The target is a YwqK family toxin-antitoxin system antitoxin from Nocardia, possibly a single domain: MTETARIFSLNGDEMLRVNAEELVEADYDDKYDFYYQGQPFTGEMIETTSDGEMIGVTTYRDGVPDGPEREWYPDGSLRLEGQSKNGDPVGEWREWHPNGQISRQQRFGTGGVSLWQKHWDENGQLIWDTED

The starting binder is a 121-residue nanobody: QVQLVESGGGSVQAGGSLRLSCAASGYLFSRQIMAWFRQAPGKGDERVAVIKAAFGKTNYADSVKGRFTISQDNAKNTVYLQMNSLKPEDTALYYCASHPRRARKEDDYNWGQGTQVTVSS

This is the structural model for those sequences.
């Protein structure tokens, strides 16, 4: 099943929304992650369950992640949220356990360098912290 | 930063099985690509298996497809390579690598030291 839709951003830019199954995955050593119709992909890549529920959206520009990224559990609760620039994670990334507790917080600097991270178990107990 | 340590290698008869492990010394980015490579005597490196932690997507070299399975245990920060129906041609130094999927280049790979697998006839 193929789903492709045109979406206009708040800035007026035209943005495609394409199911990941319609993208062509590049080789592991390519500088791009995905191609669409012979070109490095620009748009939103969607991943869905077999029932059609959206569980992931990754923003791409010129074949690499650039912009917001989100994932959900099948029940619709948020699992992961962050953003990328030119293929690298930037800023803060957050993840949650299925029960809604924060499970991971990680901050990236220039070039995707991990600056620090914290991890919590399902009960909210801190189990890892790289801060000085 | 993150160090990768392989284990599980050894000697086995053809047709046998081994399970390799790759333990990371710290937490990896949740979208990191993990891979197993091998280097046989007198040959270049071959990427045998890749796993993208997000959504568990995997890819295999044709030479091992159907016989090897890569998997990941995020709770133990460990990547595995299950090797079944081993052949003498699988004899090699096996090592794991991680890759942050950088658009500009691939020199950010972190490499482990490797574990030797020897398959005898």
């Amino acid at each position: 099943m193929t789903e492709t839709a045109r979406i206009f951003s708040l800035n007026g830019d035209e943005m495609l929304r394409v199911n990941a199954e319609e993208l062509v995955e590049a080789d592991y050593d390519d500088k791009y992650d995905f191609y669409y119709q012979g070109q490095p992909f620009t748009g939103e890549m969607i991943e869905t369950t077999s029932d059609g529920e959206m569980i992931g959206v990754t923003t791409y520009r010129d074949g690499v992640p650039d912009g917001p990224e989100r994932e959900w559990y099948p029940d619709g609760s948020l699992r992961l949220e962050g953003q990328s620039k030119n293929g690298d994670p930037v800023g803060e990334w957050r993840e949650w356990h299925p029960n809604g507790q924060i499970s991971r917080q990680q901050r990236f600097g220039t070039g995707g360098v991990s600056l620090w991270q914290k991890h919590w178990d399902e009960n909210g107990q801190l189990i890892w912290d790289t801060e000085d | 930063q993150v160090q990768l340590v392989e284990s599980g290698g050894g000697s086995v008869q053809a047709g046998g099985s081994l399970r390799l492990s790759c333990a990371a010394s710290g937490y990896l980015f949740s979208r990191q690509i993990m891979a197993w490579f091998r280097q046989a005597p007198g040959k270049g490196d071959e990427r045998v298996a890749v796993i993208k932690a997000a959504f568990g997507k995997t890819n295999y070299a044709d030479s091992v497809k159907g016989r090897f399975t890569i998997s990941q245990d995020n709770a133990k920060n460990t990547v595995y390579l299950q090797m079944n129906s081993l052949k003498p041609e699988d004899t090699a130094l096996y090592y794991c690598a991680s890759h942050p999927r950088r658009a500009r280049k691939e020199d950010d790979y972190n490499w482990g030291q490797g574990t030797q697998v020897t398959v005898s006839s």

The site spans target strands bearing acidic residues (Glu47, Glu69, Glu71, Glu95) and hydrophobic ones (Leu80, Trp93, Phe108, Trp128), along with loop residues such as Glu25 and Tyr28. Numbering is sequential along each chain, not by an antibody scheme. All structures and binding outcomes here are computer predictions, not measurements.

What does p.Tyr27Gln do in the binder's CDR1? It is predicted to be neutral, and the starting design stays. Like tyrosine, glutamine keeps a backbone hydrogen bond to target Gln117 and lies against target His119 and Trp128; it also packs against Gln117. An aromatic ring seems optional here.

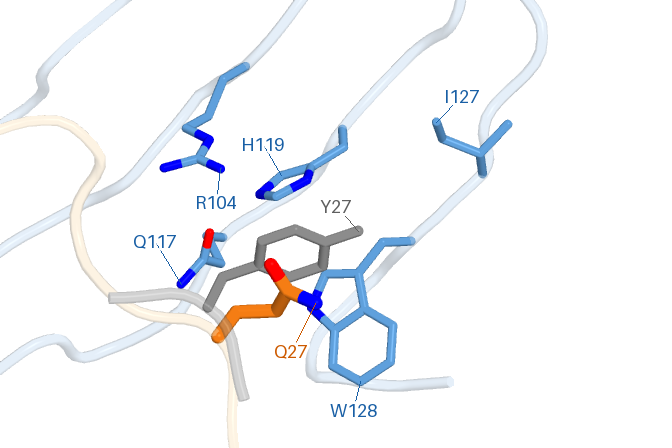
p.Tyr27Gln near target Gln117, His119 and Trp128, with the old side chain gray, the new one orange and target residues blue. Only one of the repeated predictions is pictured each time, with dashes for its possible hydrogen bonds; a bond that most other predictions lack is treated as absent in the text.

How do p.Leu28Tyr and p.Arg31His fare together in CDR1? They come out far behind in the prediction, with no dependable pose. Leu28 had a backbone hydrogen bond to target Arg104. Arg31 had salt bridges to target Glu69 and Glu71, a hydrogen bond to Thr58, and packing against Leu80 and Trp93. Shorter, mostly uncharged histidine probably cannot replace it, though either mutation could be responsible.

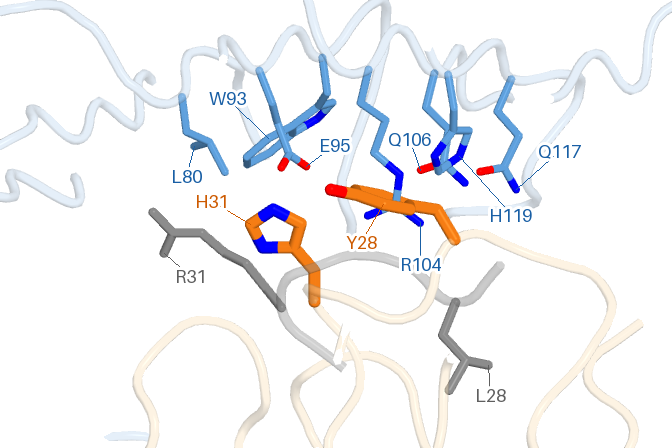
p.Leu28Tyr and p.Arg31His, overlaid on the earlier pose near target Leu80, Trp93 and Arg104.

What follows from p.Arg101Glu with p.Glu106Ser in CDR3? The modelled interface deteriorates, and the placement becomes uncertain. Arg101 only grazed target Pro65 and Gly87, and Glu106 only brushed target Tyr28, so lost contacts explain little. A new negative charge may suit this acidic surface poorly, but the trial cannot separate the mutations.

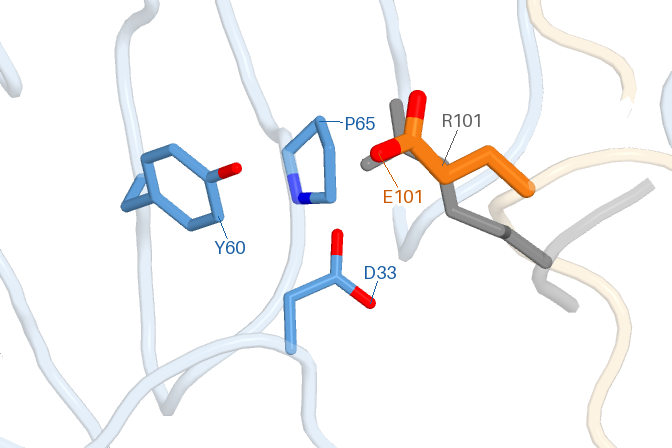
p.Arg101Glu, overlaid on the earlier pose near target Asp33, Tyr60 and Pro65.

How does p.Tyr27Ser compare with the best design so far? It is predicted to be deleterious and yields no reliable pose. Since glutamine was tolerated, the likely problem is size: serine may be too short to cover target His119 and Trp128.

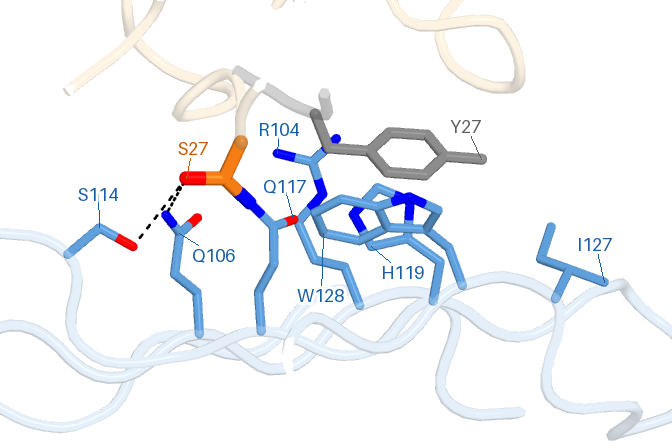
p.Tyr27Ser near target Gln117, His119 and Trp128.

What happens when p.Gln32Asn shortens a CDR1 side chain? It comes out ahead in the prediction and becomes the best design so far. Neither residue touches the target consistently, so direct contacts do not explain the gain. An effect on loop shape is possible.

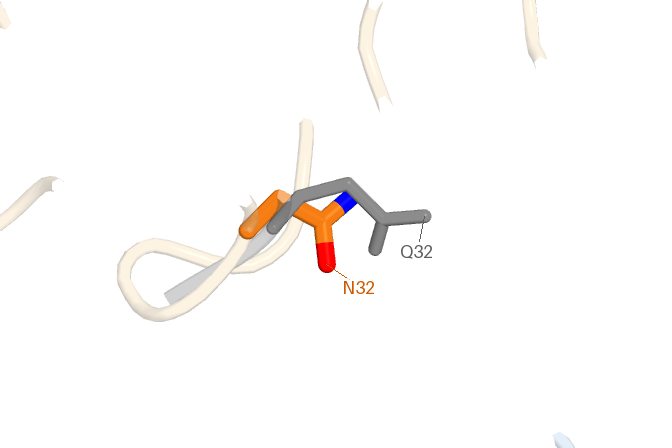
p.Gln32Asn, with no target residue close enough to draw.

What comes of adding p.Ala54Arg in CDR2 and p.Arg102Pro in CDR3? The modelled interface deteriorates sharply, and the pose shifts. Ala54 had a backbone hydrogen bond to target Arg79; Arg54 instead forms salt bridges with target Glu47, Glu69 and Glu71 and a hydrogen bond to Thr58. Position 102 moves from target Val64 to Asp33, while binder Phe55 and Lys57 gain contact with target Phe34 and Glu25, respectively.

Meanwhile, binder Arg31 loses its bond to target Thr58, and binder Arg101 loses the Pro65 packing and Glu69 salt bridge it has in the best design so far. Arg54 may compete for occupied partners, or proline may distort CDR3.

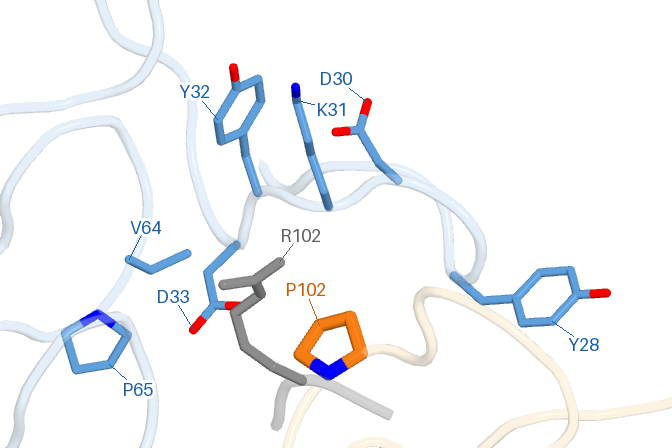
p.Arg102Pro near target Asp33, Val64 and Pro65.

What is the effect of p.Val50Ala in CDR2? It is predicted to be beneficial and is carried forward with Asn32. Neither valine nor alanine makes steady target contact, but the binder's framework residue Phe37 now packs against target Tyr28. The smaller side chain may leave room for that ring to settle.

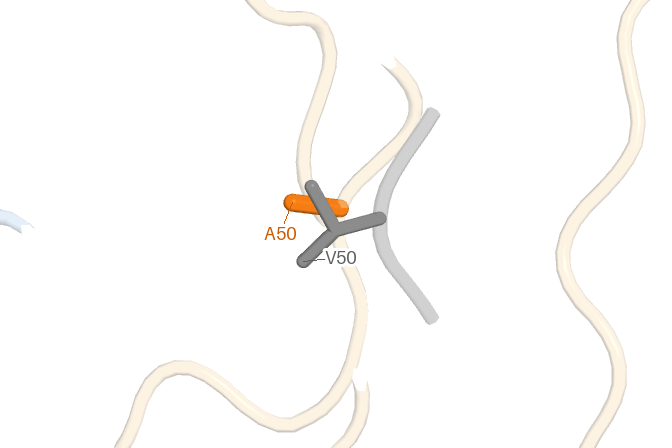
p.Val50Ala, with no target residue within drawing range.

Where do p.Ser30Arg in CDR1 and p.Asn59Tyr in CDR2 leave the design? It falls far behind in the prediction and lacks a trustworthy pose. Ser30 had a hydrogen bond to target Glu95, whereas Asn59 hardly reached target Glu25. Arginine could pair with glutamate in principle but may be too bulky here; the tyrosine may also contribute.

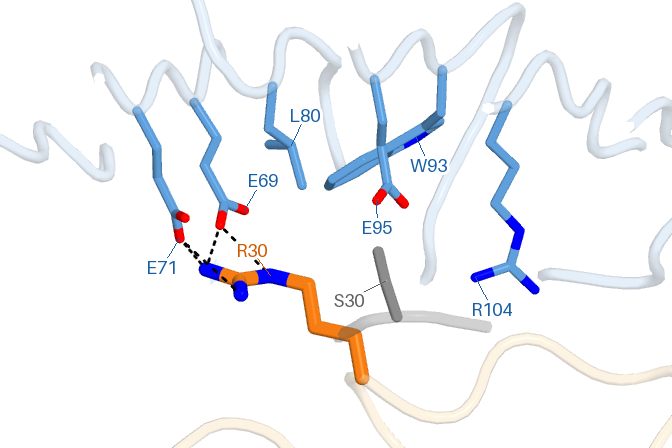
p.Ser30Arg near target Trp93, Glu95 and Arg104.

How does p.Arg101Tyr perform alone? It is predicted to be strongly deleterious, and no convincing pose emerges. Arg101 packs against target Pro65 and forms a salt bridge with Glu69. Tyrosine can pack but cannot supply the charge, suggesting that a cation matters here, consistent with the earlier glutamate variant.

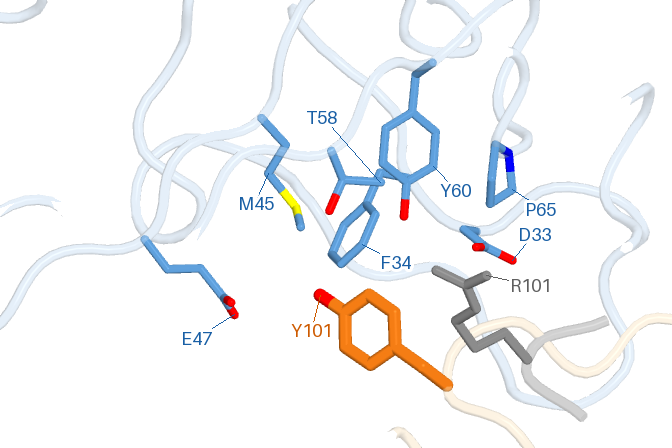
p.Arg101Tyr near target Asp33, Tyr60 and Pro65.

What does p.Arg31Tyr do by itself? The modelled interface deteriorates severely, leaving the binder's position unresolved. Arginine's hydrocarbon stem can rest on target Leu80 and Trp93 while its charged tip meets Glu69 and Glu71. A rigid, neutral ring presumably cannot do both jobs.

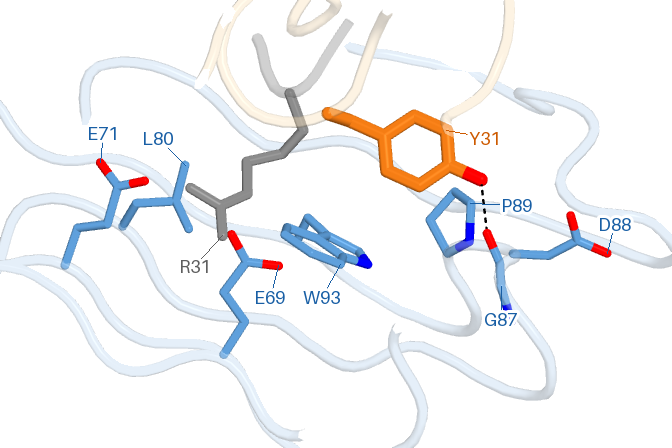
p.Arg31Tyr near target Glu69, Glu71, Leu80 and Trp93.

And what if p.Arg31Tyr is paired with p.Asn59Tyr? This too comes out far behind in the prediction, without a credible pose. Replacing Asn59, with its faint contact to target Glu25, does not offset removing Arg31's charge. Because Tyr31 alone does comparable harm, the trial says little about Tyr59.

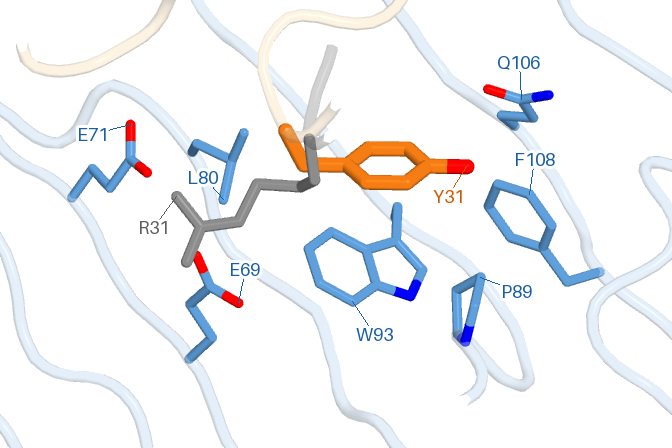
p.Arg31Tyr from the paired variant, near target Glu69, Glu71 and Trp93.

What results from combining p.Arg31Lys and p.Ala54Tyr? The modelled interface improves, and both mutations join the best design so far. Lys31 gives up the hydrogen bond to target Thr58 but keeps the salt bridges to Glu69 and Glu71 and the packing on Leu80 and Trp93. Ala54 by now only skimmed target Glu71 and Arg79, whereas Tyr54 lies against both. Preserved charge plus added packing is a plausible explanation, though neither mutation can be credited alone.

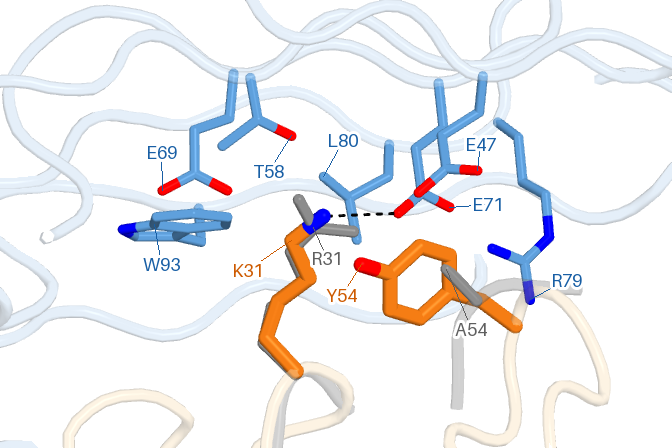
p.Arg31Lys and p.Ala54Tyr near target Glu69, Glu71, Arg79 and Trp93.

What does p.Phe55Trp change in CDR2? The prediction is essentially level, so Phe55 stays. Phenylalanine packs against target Glu47, Ile55 and Glu71; tryptophan keeps Ile55 and exchanges the glutamates for Pro74. The larger ring appears to trade one patch for another.

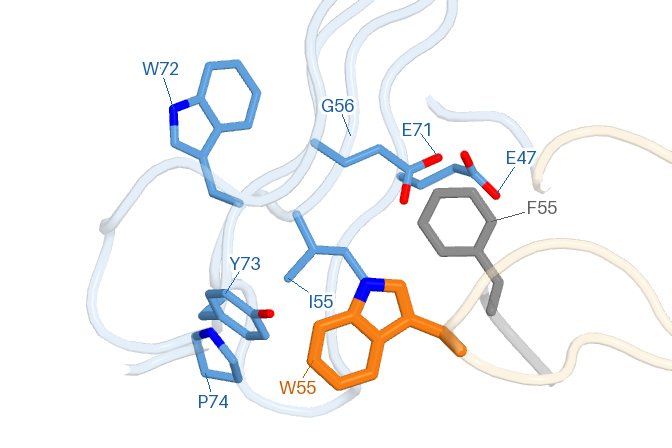
p.Phe55Trp near target Glu47, Ile55, Glu71 and Pro74.

How does p.Lys31Tyr fare with Tyr54 in place? It is predicted to be highly deleterious, and the pose cannot be pinned down. Lysine, like arginine, bridged to target Glu69 and Glu71 while resting on Leu80 and Trp93. The position again appears to need a long, flexible cation.

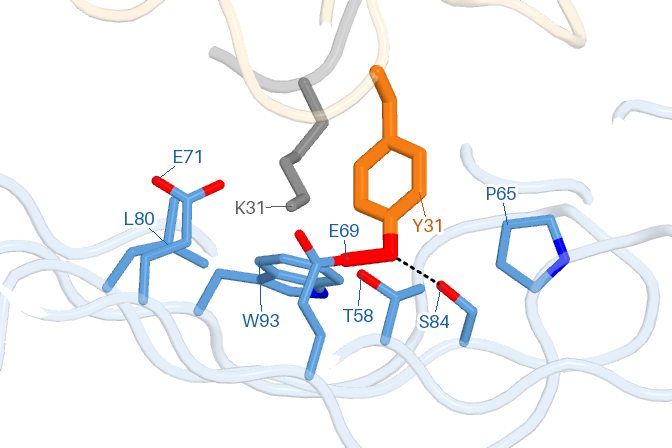
p.Lys31Tyr near target Glu69, Glu71, Leu80 and Trp93.

What happens with p.Tyr54Glu? It comes out behind in the prediction. Where tyrosine packed against target Glu71 and Arg79, glutamate forms a salt bridge with Arg79 but sits near the like charge of Glu71. Binder Phe55 loses target Glu47 and Ile55, and binder Phe37 loses target Tyr28. Binder Ala50 and Asn59 pick up Tyr28, and binder Pro100 meets target Pro89, but repulsion and lost packing probably outweigh these gains.

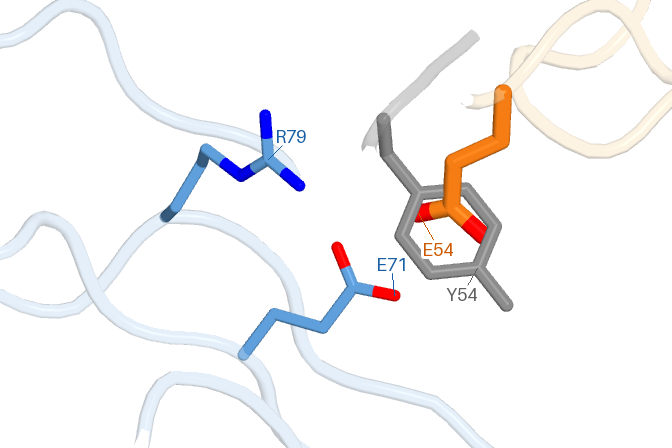
p.Tyr54Glu near target Glu71 and Arg79.

What do p.Ser30Arg and p.Arg101Tyr do together? The modelled interface deteriorates greatly, with no well-defined pose. The mutations replace Ser30, which bonded to target Glu95, and Arg101, which engaged target Pro65 and Glu69. Tyr101 was already damaging alone, so Arg30's share remains unknown.

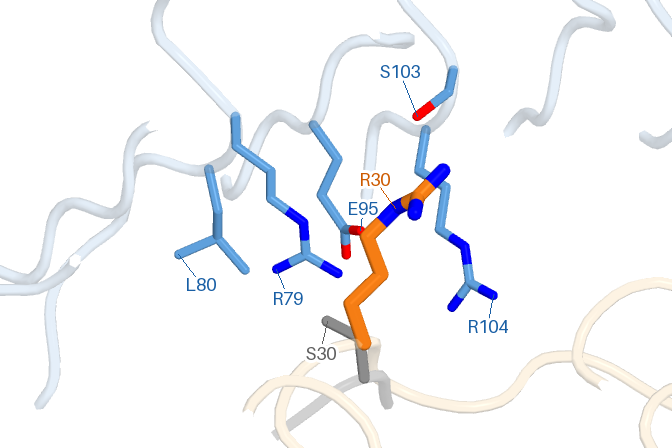
p.Ser30Arg, overlaid on the earlier pose near target Leu80, Glu95 and Arg104.

The best design overall carries p.Arg31Lys, p.Gln32Asn, p.Val50Ala and p.Ala54Tyr. It comes out far ahead of the start in the prediction, with moderate confidence in the modelled interface.

Its sequence is: QVQLVESGGGSVQAGGSLRLSCAASGYLFSKNIMAWFRQAPGKGDERVAAIKAYFGKTNYADSVKGRFTISQDNAKNTVYLQMNSLKPEDTALYYCASHPRRARKEDDYNWGQGTQVTVSS

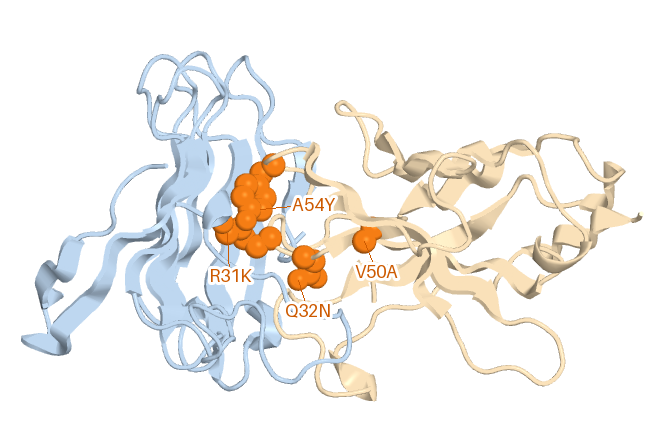
The final complex, with the target pale blue, the binder pale orange and side chains differing from the start as orange spheres.

For this target, the predictions favor long, positive side chains facing the acidic strands: lysine or arginine at binder position 31, reaching target Glu69 and Glu71 while packing on Leu80 and Trp93, and arginine at 101, beside target Glu69 and Pro65. Around these, they favor tyrosine at 54 against target Glu71 and Arg79, phenylalanine or tryptophan at 55 against target Ile55, and a side chain as long as glutamine or tyrosine at 27. Asn32 and Ala50 seem to help indirectly.

The best design also keeps binder Phe29 on target Pro89, Trp93 and Phe108, Ser30 bonded to target Glu95, Lys52 paired with target Glu25, and framework Phe37 and Arg47 on target Tyr28, though none was tested alone.

The predictions disfavor tyrosine at 31 or 101, serine at 27 and glutamate at 54. Histidine at 31, glutamate at 101, arginine at 30 or 54, tyrosine at 28 or 59, proline at 102 and serine at 106 are suspect, but appeared only in pairs. New salt bridges do not ensure better predicted binding when they come at the expense of existing contacts.